# Substitutions in a minibinder against a Pseudomonadota response regulator

The binder covered a surface of a Pseudomonadota response regulator made up of one helix and the loops beside it, where exposed nonpolar side chains lay next to charged ones. The starting design was a 63-residue minibinder that presented two helices to this surface.

Target sequence: MPNETLKRILCVEDEADIQAIVRIALEAVGGFELMVCGSGHDALRDAPTYEPDLILLDVMMPKLDGPATLVELRKQPSLKNTPIVFMTAKVQTHEVEQYRKMGAADVIAKPFDPMTLSDTLRGIWNNVP

Starting binder sequence: SLEELFALFMQIQQLYEFNKEKLKKLKKSKKKDKKEIKYVKDQMEELERRMKRVKKEIEEMLQ

This is the structural model for those sequences.
Amino acid sequence: MPNETLKRILCVEDEADIQAIVRIALEAVGGFELMVCGSGHDALRDAPTYEPDLILLDVMMPKLDGPATLVELRKQPSLKNTPIVFMTAKVQTHEVEQYRKMGAADVIAKPFDPMTLSDTLRGIWNNVP
Amino acid sequence: SLEELFALFMQIQQLYEFNKEKLKKLKKSKKKDKKEIKYVKDQMEELERRMKRVKKEIEEMLQ
Repeated sequence: MPNETLKRILCVEDEADIQAIVRIALEAVGGFELMVCGSGHDALRDAPTYEPDLILLDVMMPKLDGPATLVELRKQPSLKNTPIVFMTAKVQTHEVEQYRKMGAADVIAKPFDPMTLSDTLRGIWNNVP
Repeated sequence: SLEELFALFMQIQQLYEFNKEKLKKLKKSKKKDKKEIKYVKDQMEELERRMKRVKKEIEEMLQ
């Protein structure tokens, strides 16, 4: 089971404008501790040391995309059970089912609402088995 | 309001992404329409400036 309270979030997002608004939405509005990685490779390098409670992972990224990043993150012993939530523009039922089969805890549609992103993540956190 | 500023930021960002994809297609096209490429680049620059200003307003409201 995750920690009693969601505190530390790792966000993996290559687009600088989205990185900036996520930082405002999750740090300033949400009160979370946040690390932002600009690529899947940076996430693989830094996530084990950061030890996030939850990973927010963009699906569409150059080089190593979100699904490939999830697969590699799960190979890390410390991250095996860490909730991973995808962000994606494509939230059709079949695509969401595929992401859940890969081990994602949930999927968030892009564009997200920066005012409610923190509450959405807390809701997902509270429903993780 | 903060809610309105966030919504505006996300709308501008979506337009930026739309133009970014359009630019990729224009650069791959055999036609290579230089006027359209310049127009799309200029639109992307303006959208970036607008996002920067909206972000600053959001930050000021949160201080």

Nothing was assayed; all structures and effects on binding were predicted by a model. Each step made substitutions in the incumbent, the best binder up to that point, and was compared with it.

## Step 1: Q13E

In this binder, Q13E was predicted to reduce binding sharply. Gln13, on the binder's first helix, had rested against target Ile18, whereas the variant could not be placed reliably on the target. Glutamate is similar in size but charged, and probably suited neither that nonpolar neighbour nor the nearby target Glu15 and Asp17. The starting design was kept.

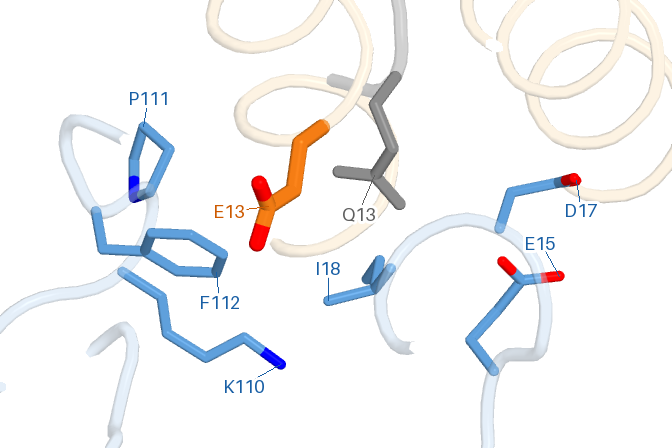
Q13E near target Glu15, Asp17, Ile18 and Pro111, with the old side chain in gray, the new one in orange and target residues in blue. Each close-up shows one of several predicted models, with close polar atoms joined by dashes; the description keeps to bonds found in a majority of the models.

## Step 2: K55P/E59L/L62F

With K55P/E59L/L62F in place, predicted binding fell steeply, and the variant was dropped. On the binder's second helix, Lys55 had contacted target Ile24, Glu59 had grazed it, and Leu62 had met target Val29. No dependable complex emerged after substitution. A helix-disrupting proline was a likely cause, although it was not tested alone.

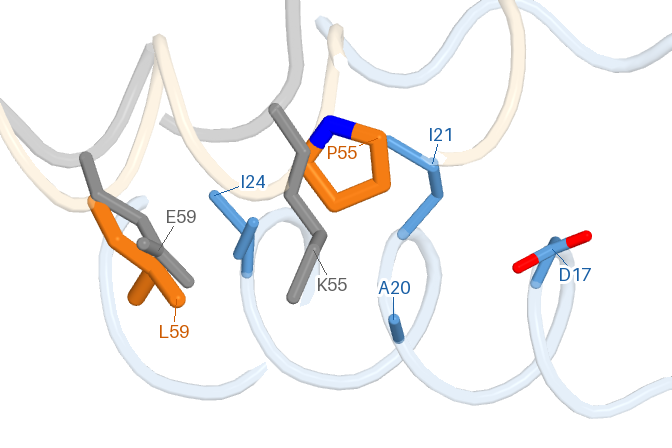
K55P and E59L beside target Asp17, Ala20, Ile21 and Ile24.

## Step 3: E3Q/M51A/E59K

Per the model, binding after E3Q/M51A/E59K moved far below that of the incumbent, which stayed. Binder Glu3 had touched target Met115, binder Met51 had lain against target Asp17, and binder Glu59 had skirted target Ile24. Shortening Met51 may have removed useful packing, but the variant's position was too uncertain to apportion the loss.

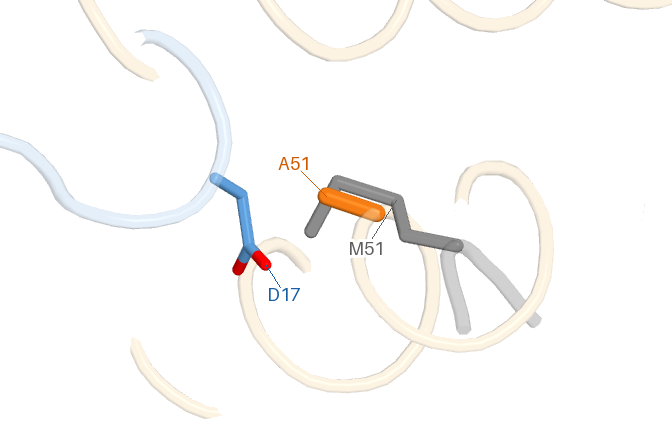
M51A opposite target Asp17.

## Step 4: M10R

Carrying M10R, the binder plausibly bound much better, according to the prediction. Binder Met10 had contacted target Ile21, Pro111, Phe112 and Pro114. Arginine gave up Ile21, kept the loop contacts and formed a salt bridge with target Asp113. Its long stem and charged tip apparently suited a nonpolar loop bearing an acid.

The binder also shifted. Its Phe9, Gln13 and Tyr16 gained contacts with target Ile18, Pro111 and Glu15, respectively, while its Leu2 and Glu3 left target Met115 and its Phe6 left target Ile21. M10R was carried forward.

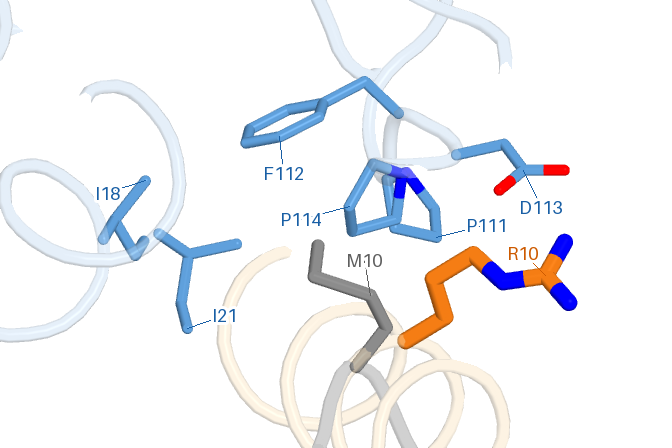
M10R among target Ile21, Pro111, Phe112, Asp113 and Pro114.

## Step 5: K35A

K35A left this binder's predicted binding essentially unaltered and was not adopted. Neither lysine nor alanine at this second-helix position made lasting contact with the target, which presumably explained the indifference.

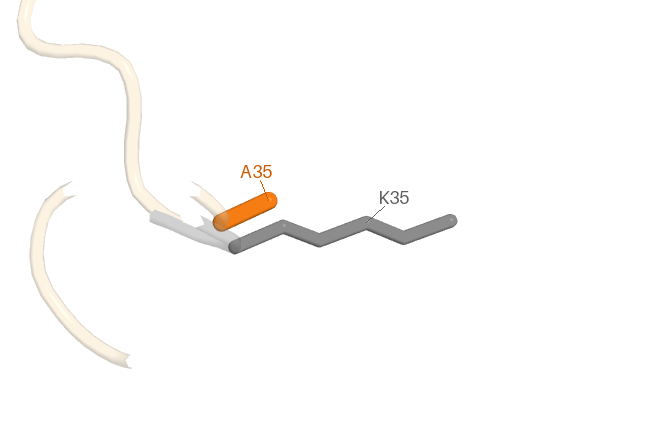
K35A, with no target residue near enough to be drawn.

## Step 6: E3Q/Q14N

With E3Q/Q14N in place, computed binding stayed about level, and the incumbent was retained. Binder position 3 now lay off the interface with either side chain. At binder position 14, asparagine met target Pro111 as glutamine had, suggesting that the longer side chain was unnecessary.

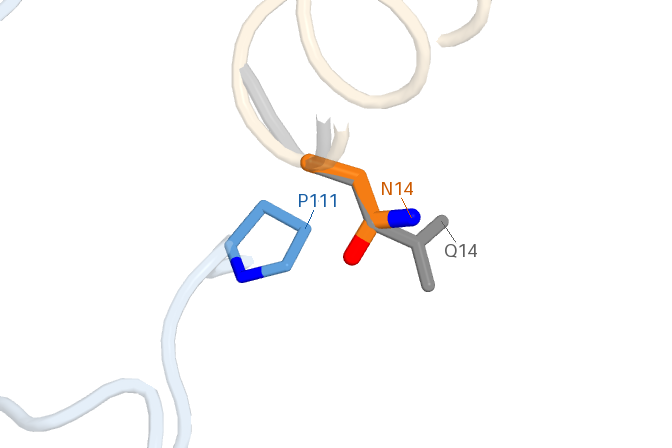
Q14N next to target Pro111.

## Step 7: E17R/K25N

Modelled binding after E17R/K25N moved sharply downward, so neither substitution was kept. Binder Glu17 had formed a salt bridge with target Lys110, while binder Lys25 had sat near the similarly charged target Lys90. The variant had no trustworthy placement. Arginine would turn the attraction to Lys110 into repulsion, making it the likelier cause.

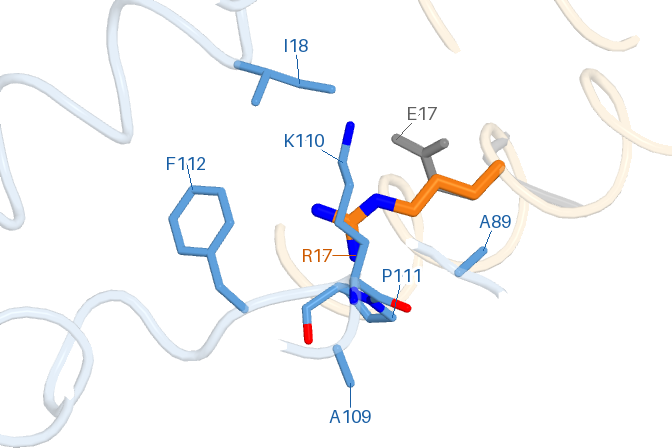
E17R laid onto the earlier design's pose, near target Ala89, Lys110, Pro111 and Phe112.

## Step 8: E21V/K52H

With E21V/K52H, the binder was expected to bind better. Binder Glu21 had touched target Met60; valine kept that contact and also reached target Lys90. Binder His52 lay against target Asp17, as lysine had, and added a hydrogen bond to it. Either the nonpolar partner for methionine or the new bond could have helped. Both substitutions entered the incumbent.

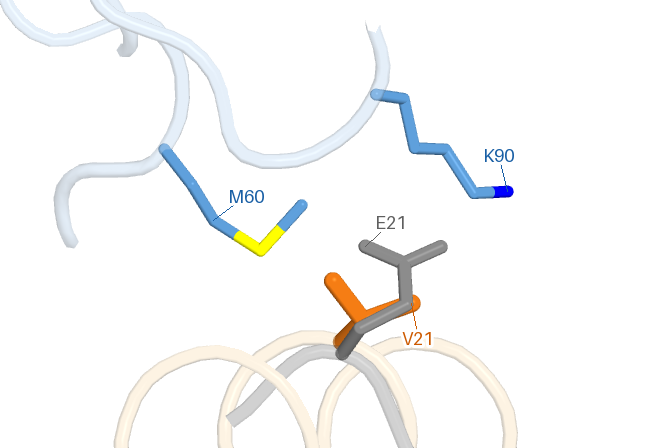
E21V beside target Met60 and Lys90.

## Step 9: Q14A/Y16F/E48R

In this binder, Q14A/Y16F/E48R boosted predicted binding. Binder Glu48 had faced the like charge of target Glu15, and arginine formed a salt bridge there instead. Binder Ala14 still met target Pro111, while binder Phe16 kept tyrosine's contact with target Glu15 but not with Ile18.

Elsewhere, binder Arg10 gained a hydrogen bond to the backbone of target Pro111 and left Pro114, and binder Met51 left target Glu15. The charge reversal offered the simplest explanation, but was not isolated. All three substitutions were carried forward.

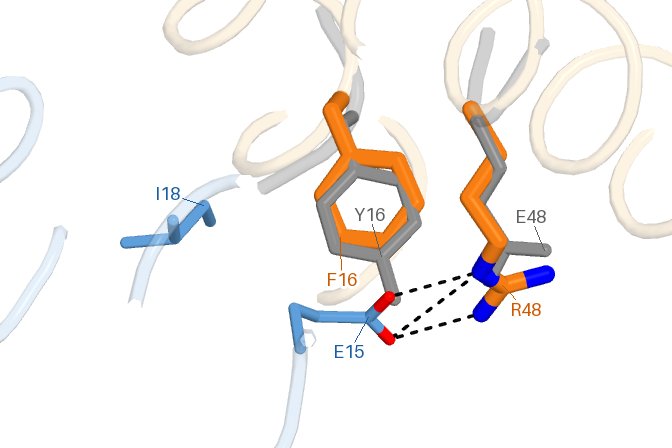
E48R and Y16F near target Glu15 and Ile18.

## Step 10: E59L

With E59L in place, predicted binding held steady, and the incumbent stood. Binder Glu59 had only brushed target Ala20 and Ile24, whereas leucine settled against Ile24. Binder Arg10 meanwhile traded its hydrogen bond to target Pro111 for contact with Pro114. Extra nonpolar contact at this edge seemed to bring no net benefit.

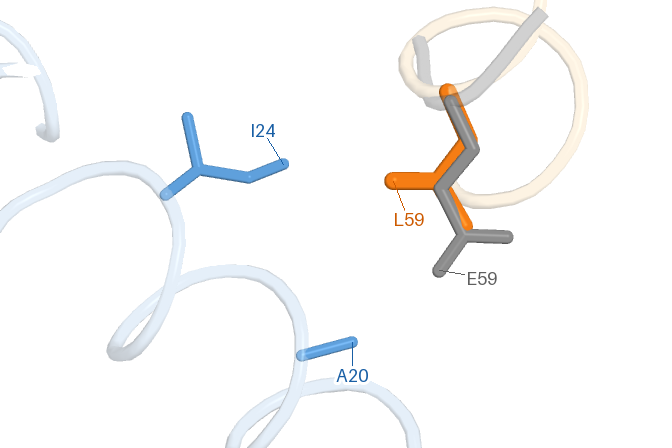
E59L alongside target Ala20 and Ile24.

## Step 11: F6W/E17R/I58M

Per the model, binding after F6W/E17R/I58M dropped far below the incumbent's, and the variant was set aside. Binder Phe6 had nestled against target Ile24, Pro114 and Met115, and binder Ile58 had lightly touched target Ile21 and Ile24. No reliable complex was obtained. Tryptophan may have been too bulky, but E17R again removed the acid paired with target Lys110, which might have sufficed.

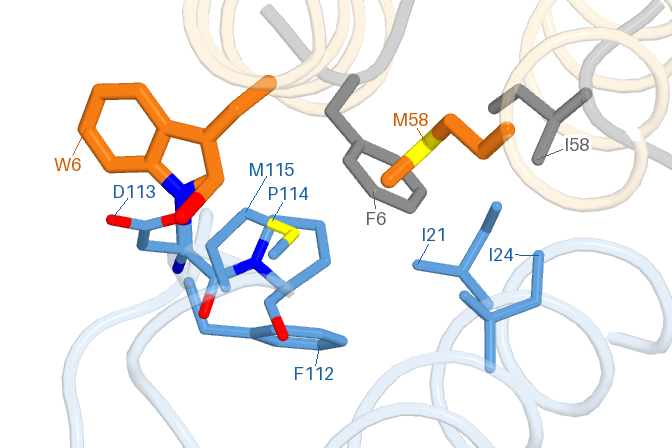
F6W and I58M near target Ile21, Ile24, Pro114 and Met115.

## Step 12: R48H/L62I

With R48H/L62I, the binder plausibly bound worse in the model, and neither substitution was retained. Binder Arg48 had formed a salt bridge with target Glu15, whereas the shorter, largely neutral histidine only grazed Glu15 and Asp17. Binder Ile62 preserved leucine's contact with target Ile24. Binder Ile58 gained contact with target Ile21, and binder Met51 left target Ile18. The lost bridge probably contributed.

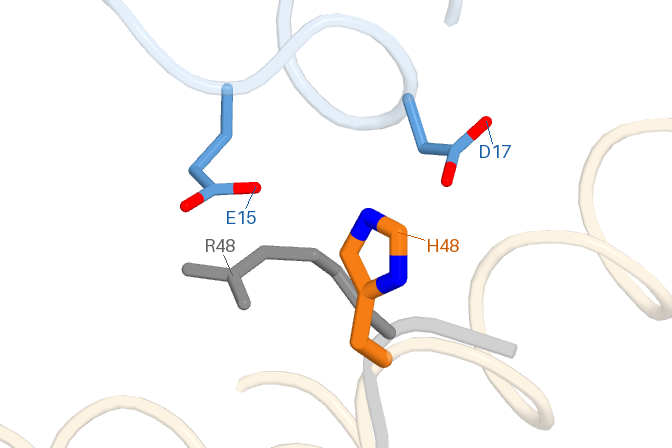
R48H facing target Glu15 and Asp17.

## Step 13: F6Q/E59Q/L62Q

F6Q/E59Q/L62Q greatly reduced this binder's computed binding and was discarded. Binder Phe6 and Leu62 had both covered target Ile24, with Phe6 also reaching Pro114 and Met115; binder Glu59 had been marginal. The variant's location on the target was unresolved. Polar amides were probably poor replacements on so hydrophobic a patch.

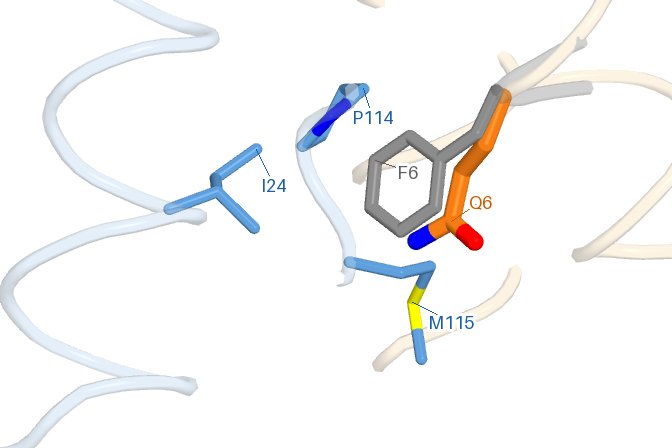
F6Q laid onto the earlier design's pose, beside target Ile24, Pro114 and Met115.

## Step 14: F9Y

With F9Y in place, predicted binding fell, so phenylalanine stayed. Binder Phe9 had spanned target Asp17, Ile18 and Ile21, but tyrosine kept only Ile21. Binder Arg10 also exchanged its hydrogen bond to target Pro111 for contact with Pro114. The added hydroxyl may have kept the ring from seating fully.

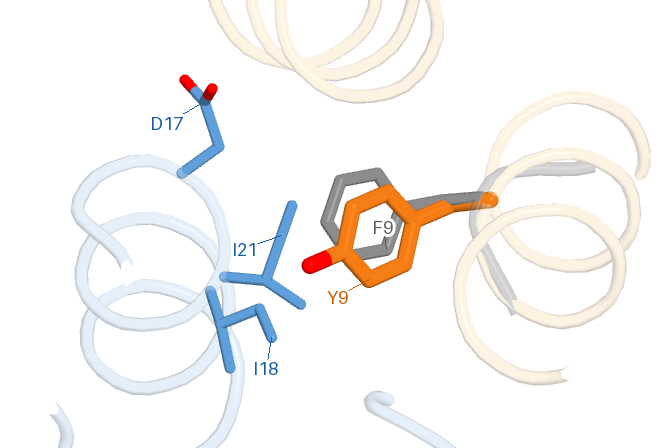
F9Y at target Asp17, Ile18 and Ile21.

## Step 15: A14G/K25E/R48N

Modelled binding after A14G/K25E/R48N moved neither up nor down appreciably, leaving the incumbent in place. Binder Gly14 had less contact with target Pro111 than alanine, and binder Asn48 lost arginine's salt bridge with target Glu15. Binder Glu25, however, replaced a like-charge approach to target Lys90 with a salt bridge. Binder Gln13 and Ile58 also gained contacts with target Phe112 and Ile21, respectively. Gains and losses may have cancelled.

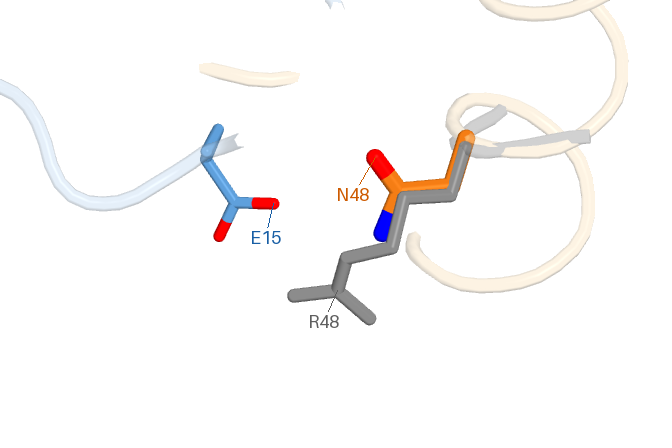
R48N opposite target Glu15.

## Step 16: F9L/K25T

Bearing F9L/K25T, the binder was predicted to bind much worse, and the pair was rejected. Binder Leu9 touched target Ile21 but lost phenylalanine's reach to Asp17 and Ile18. Binder Thr25 no longer approached target Lys90. Binder His52 lost its hydrogen bond to target Asp17, and binder Gln13 moved from target Ile18 to Phe112, hydrogen-bonding to its backbone. Losing the broad ring seemed the likelier cause, since Lys25 had offered only a like charge.

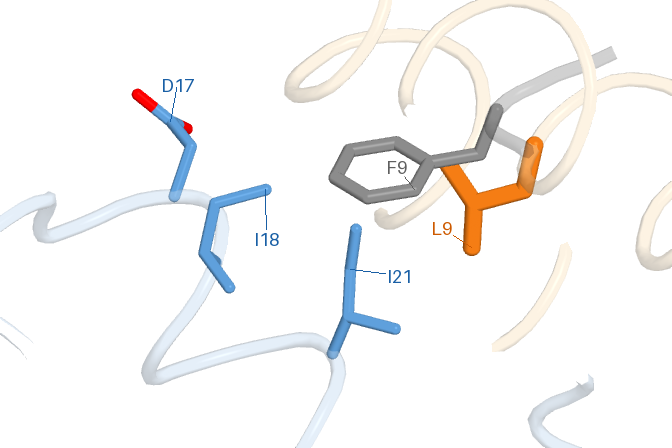
F9L against target Asp17, Ile18 and Ile21.

## Step 17: V21I/L47A/K55R

In this binder, V21I/L47A/K55R did not noticeably alter predicted binding, and none was adopted. Binder Ile21 contacted target Met60 and Lys90, which valine only brushed in the incumbent. Binder position 47 remained off the interface. Binder Arg55 reproduced lysine's salt bridge with target Asp17 and its contacts with Ala20 and Ile21, suggesting that either long basic side chain could serve.

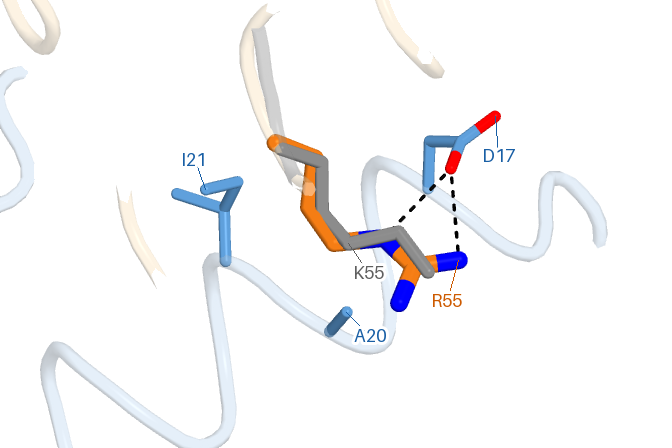
K55R near target Asp17, Ala20 and Ile21.

## Step 18: F9V/H52K/L62V

With F9V/H52K/L62V in place, computed binding fell a long way, and the incumbent remained. Binder Val9 kept only target Ile21, binder Lys52 lacked histidine's hydrogen bond to target Asp17, and binder Val62 fell short of target Ile24. Binder Gln13 again moved from target Ile18 to Phe112, and binder Arg10 lost its bond to target Pro111. The resemblance to the Leu9 variant implicated position 9, although all three substitutions lost contacts.

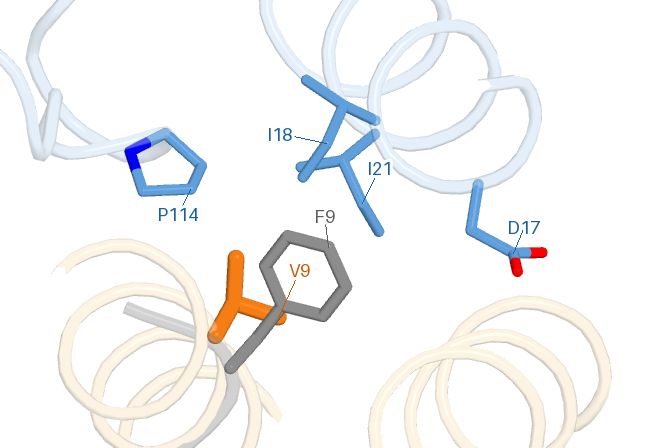
F9V near target Asp17, Ile18, Ile21 and Pro114.

## Step 19: F16Y/R48N/M51Y

Per the model, binding after F16Y/R48N/M51Y moved far downward, and the variant was not kept. Binder Phe16 and Arg48 had engaged target Glu15, and binder Met51 had rested on target Ile18. The variant could not be positioned with confidence. Tyr16 and Asn48 had each been accommodated earlier, casting suspicion on crowding by Tyr51, though the combination may have been responsible.

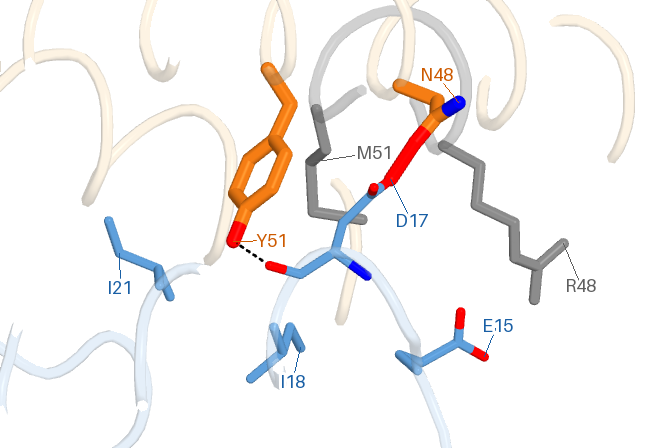
M51Y and R48N beside target Glu15, Asp17, Ile18 and Ile21.

## The final design

The best design arose at step 9 and carried M10R/Q14A/Y16F/E21V/E48R/K52H. Its interface was modelled with confidence, and its predicted binding far exceeded that of the starting design.

Final binder sequence: SLEELFALFRQIQALFEFNKVKLKKLKKSKKKDKKEIKYVKDQMEELRRRMHRVKKEIEEMLQ

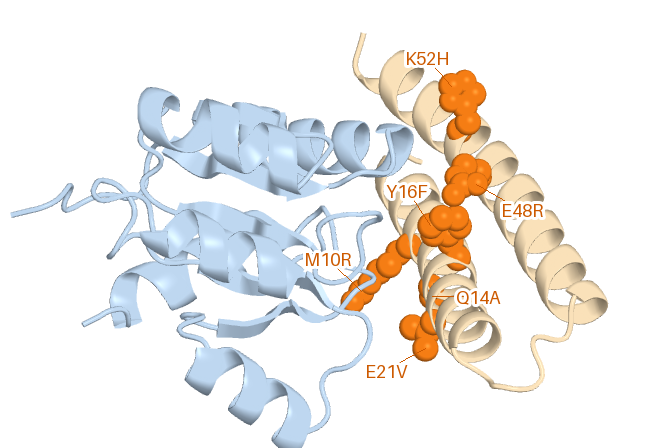
The whole final complex, with the target in pale blue, the binder in pale orange and side chains that differ from the start as orange spheres.

## What the predictions favored

The predictions favored a nonpolar core ringed by complementary charges. Binder Phe9 covered target Ile18 and Ile21, and every replacement tried there lost contact with Asp17 and Ile18. Binder Phe6 covered target Ile24, Pro114 and Met115, supported by binder Leu62 on Ile24 and Met51 on Ile18. Neutral Gln13 of the binder lay between target Ile18 and Pro111.

Among the charges, binder Arg10, paired with target Asp113, gave the only gain traceable to one substitution. The favored arrangement also placed an acid at binder position 17 for target Lys110, arginine at 48 for target Glu15, and histidine at 52 with lysine or arginine at 55 for target Asp17. Binder Lys20, never varied, formed salt bridges with target Asp14 and Asp58. Binder positions 3, 14, 35, 47 and 59 tolerated the changes made in at least one variant.

The predictions disfavored an acid at binder position 13 and tyrosine at 9. On the less direct evidence of combined substitutions, they also argued against smaller side chains at 9, arginine at 17, glutamine at 6 and 62, tryptophan at 6, alanine or tyrosine at 51, and proline within the second helix.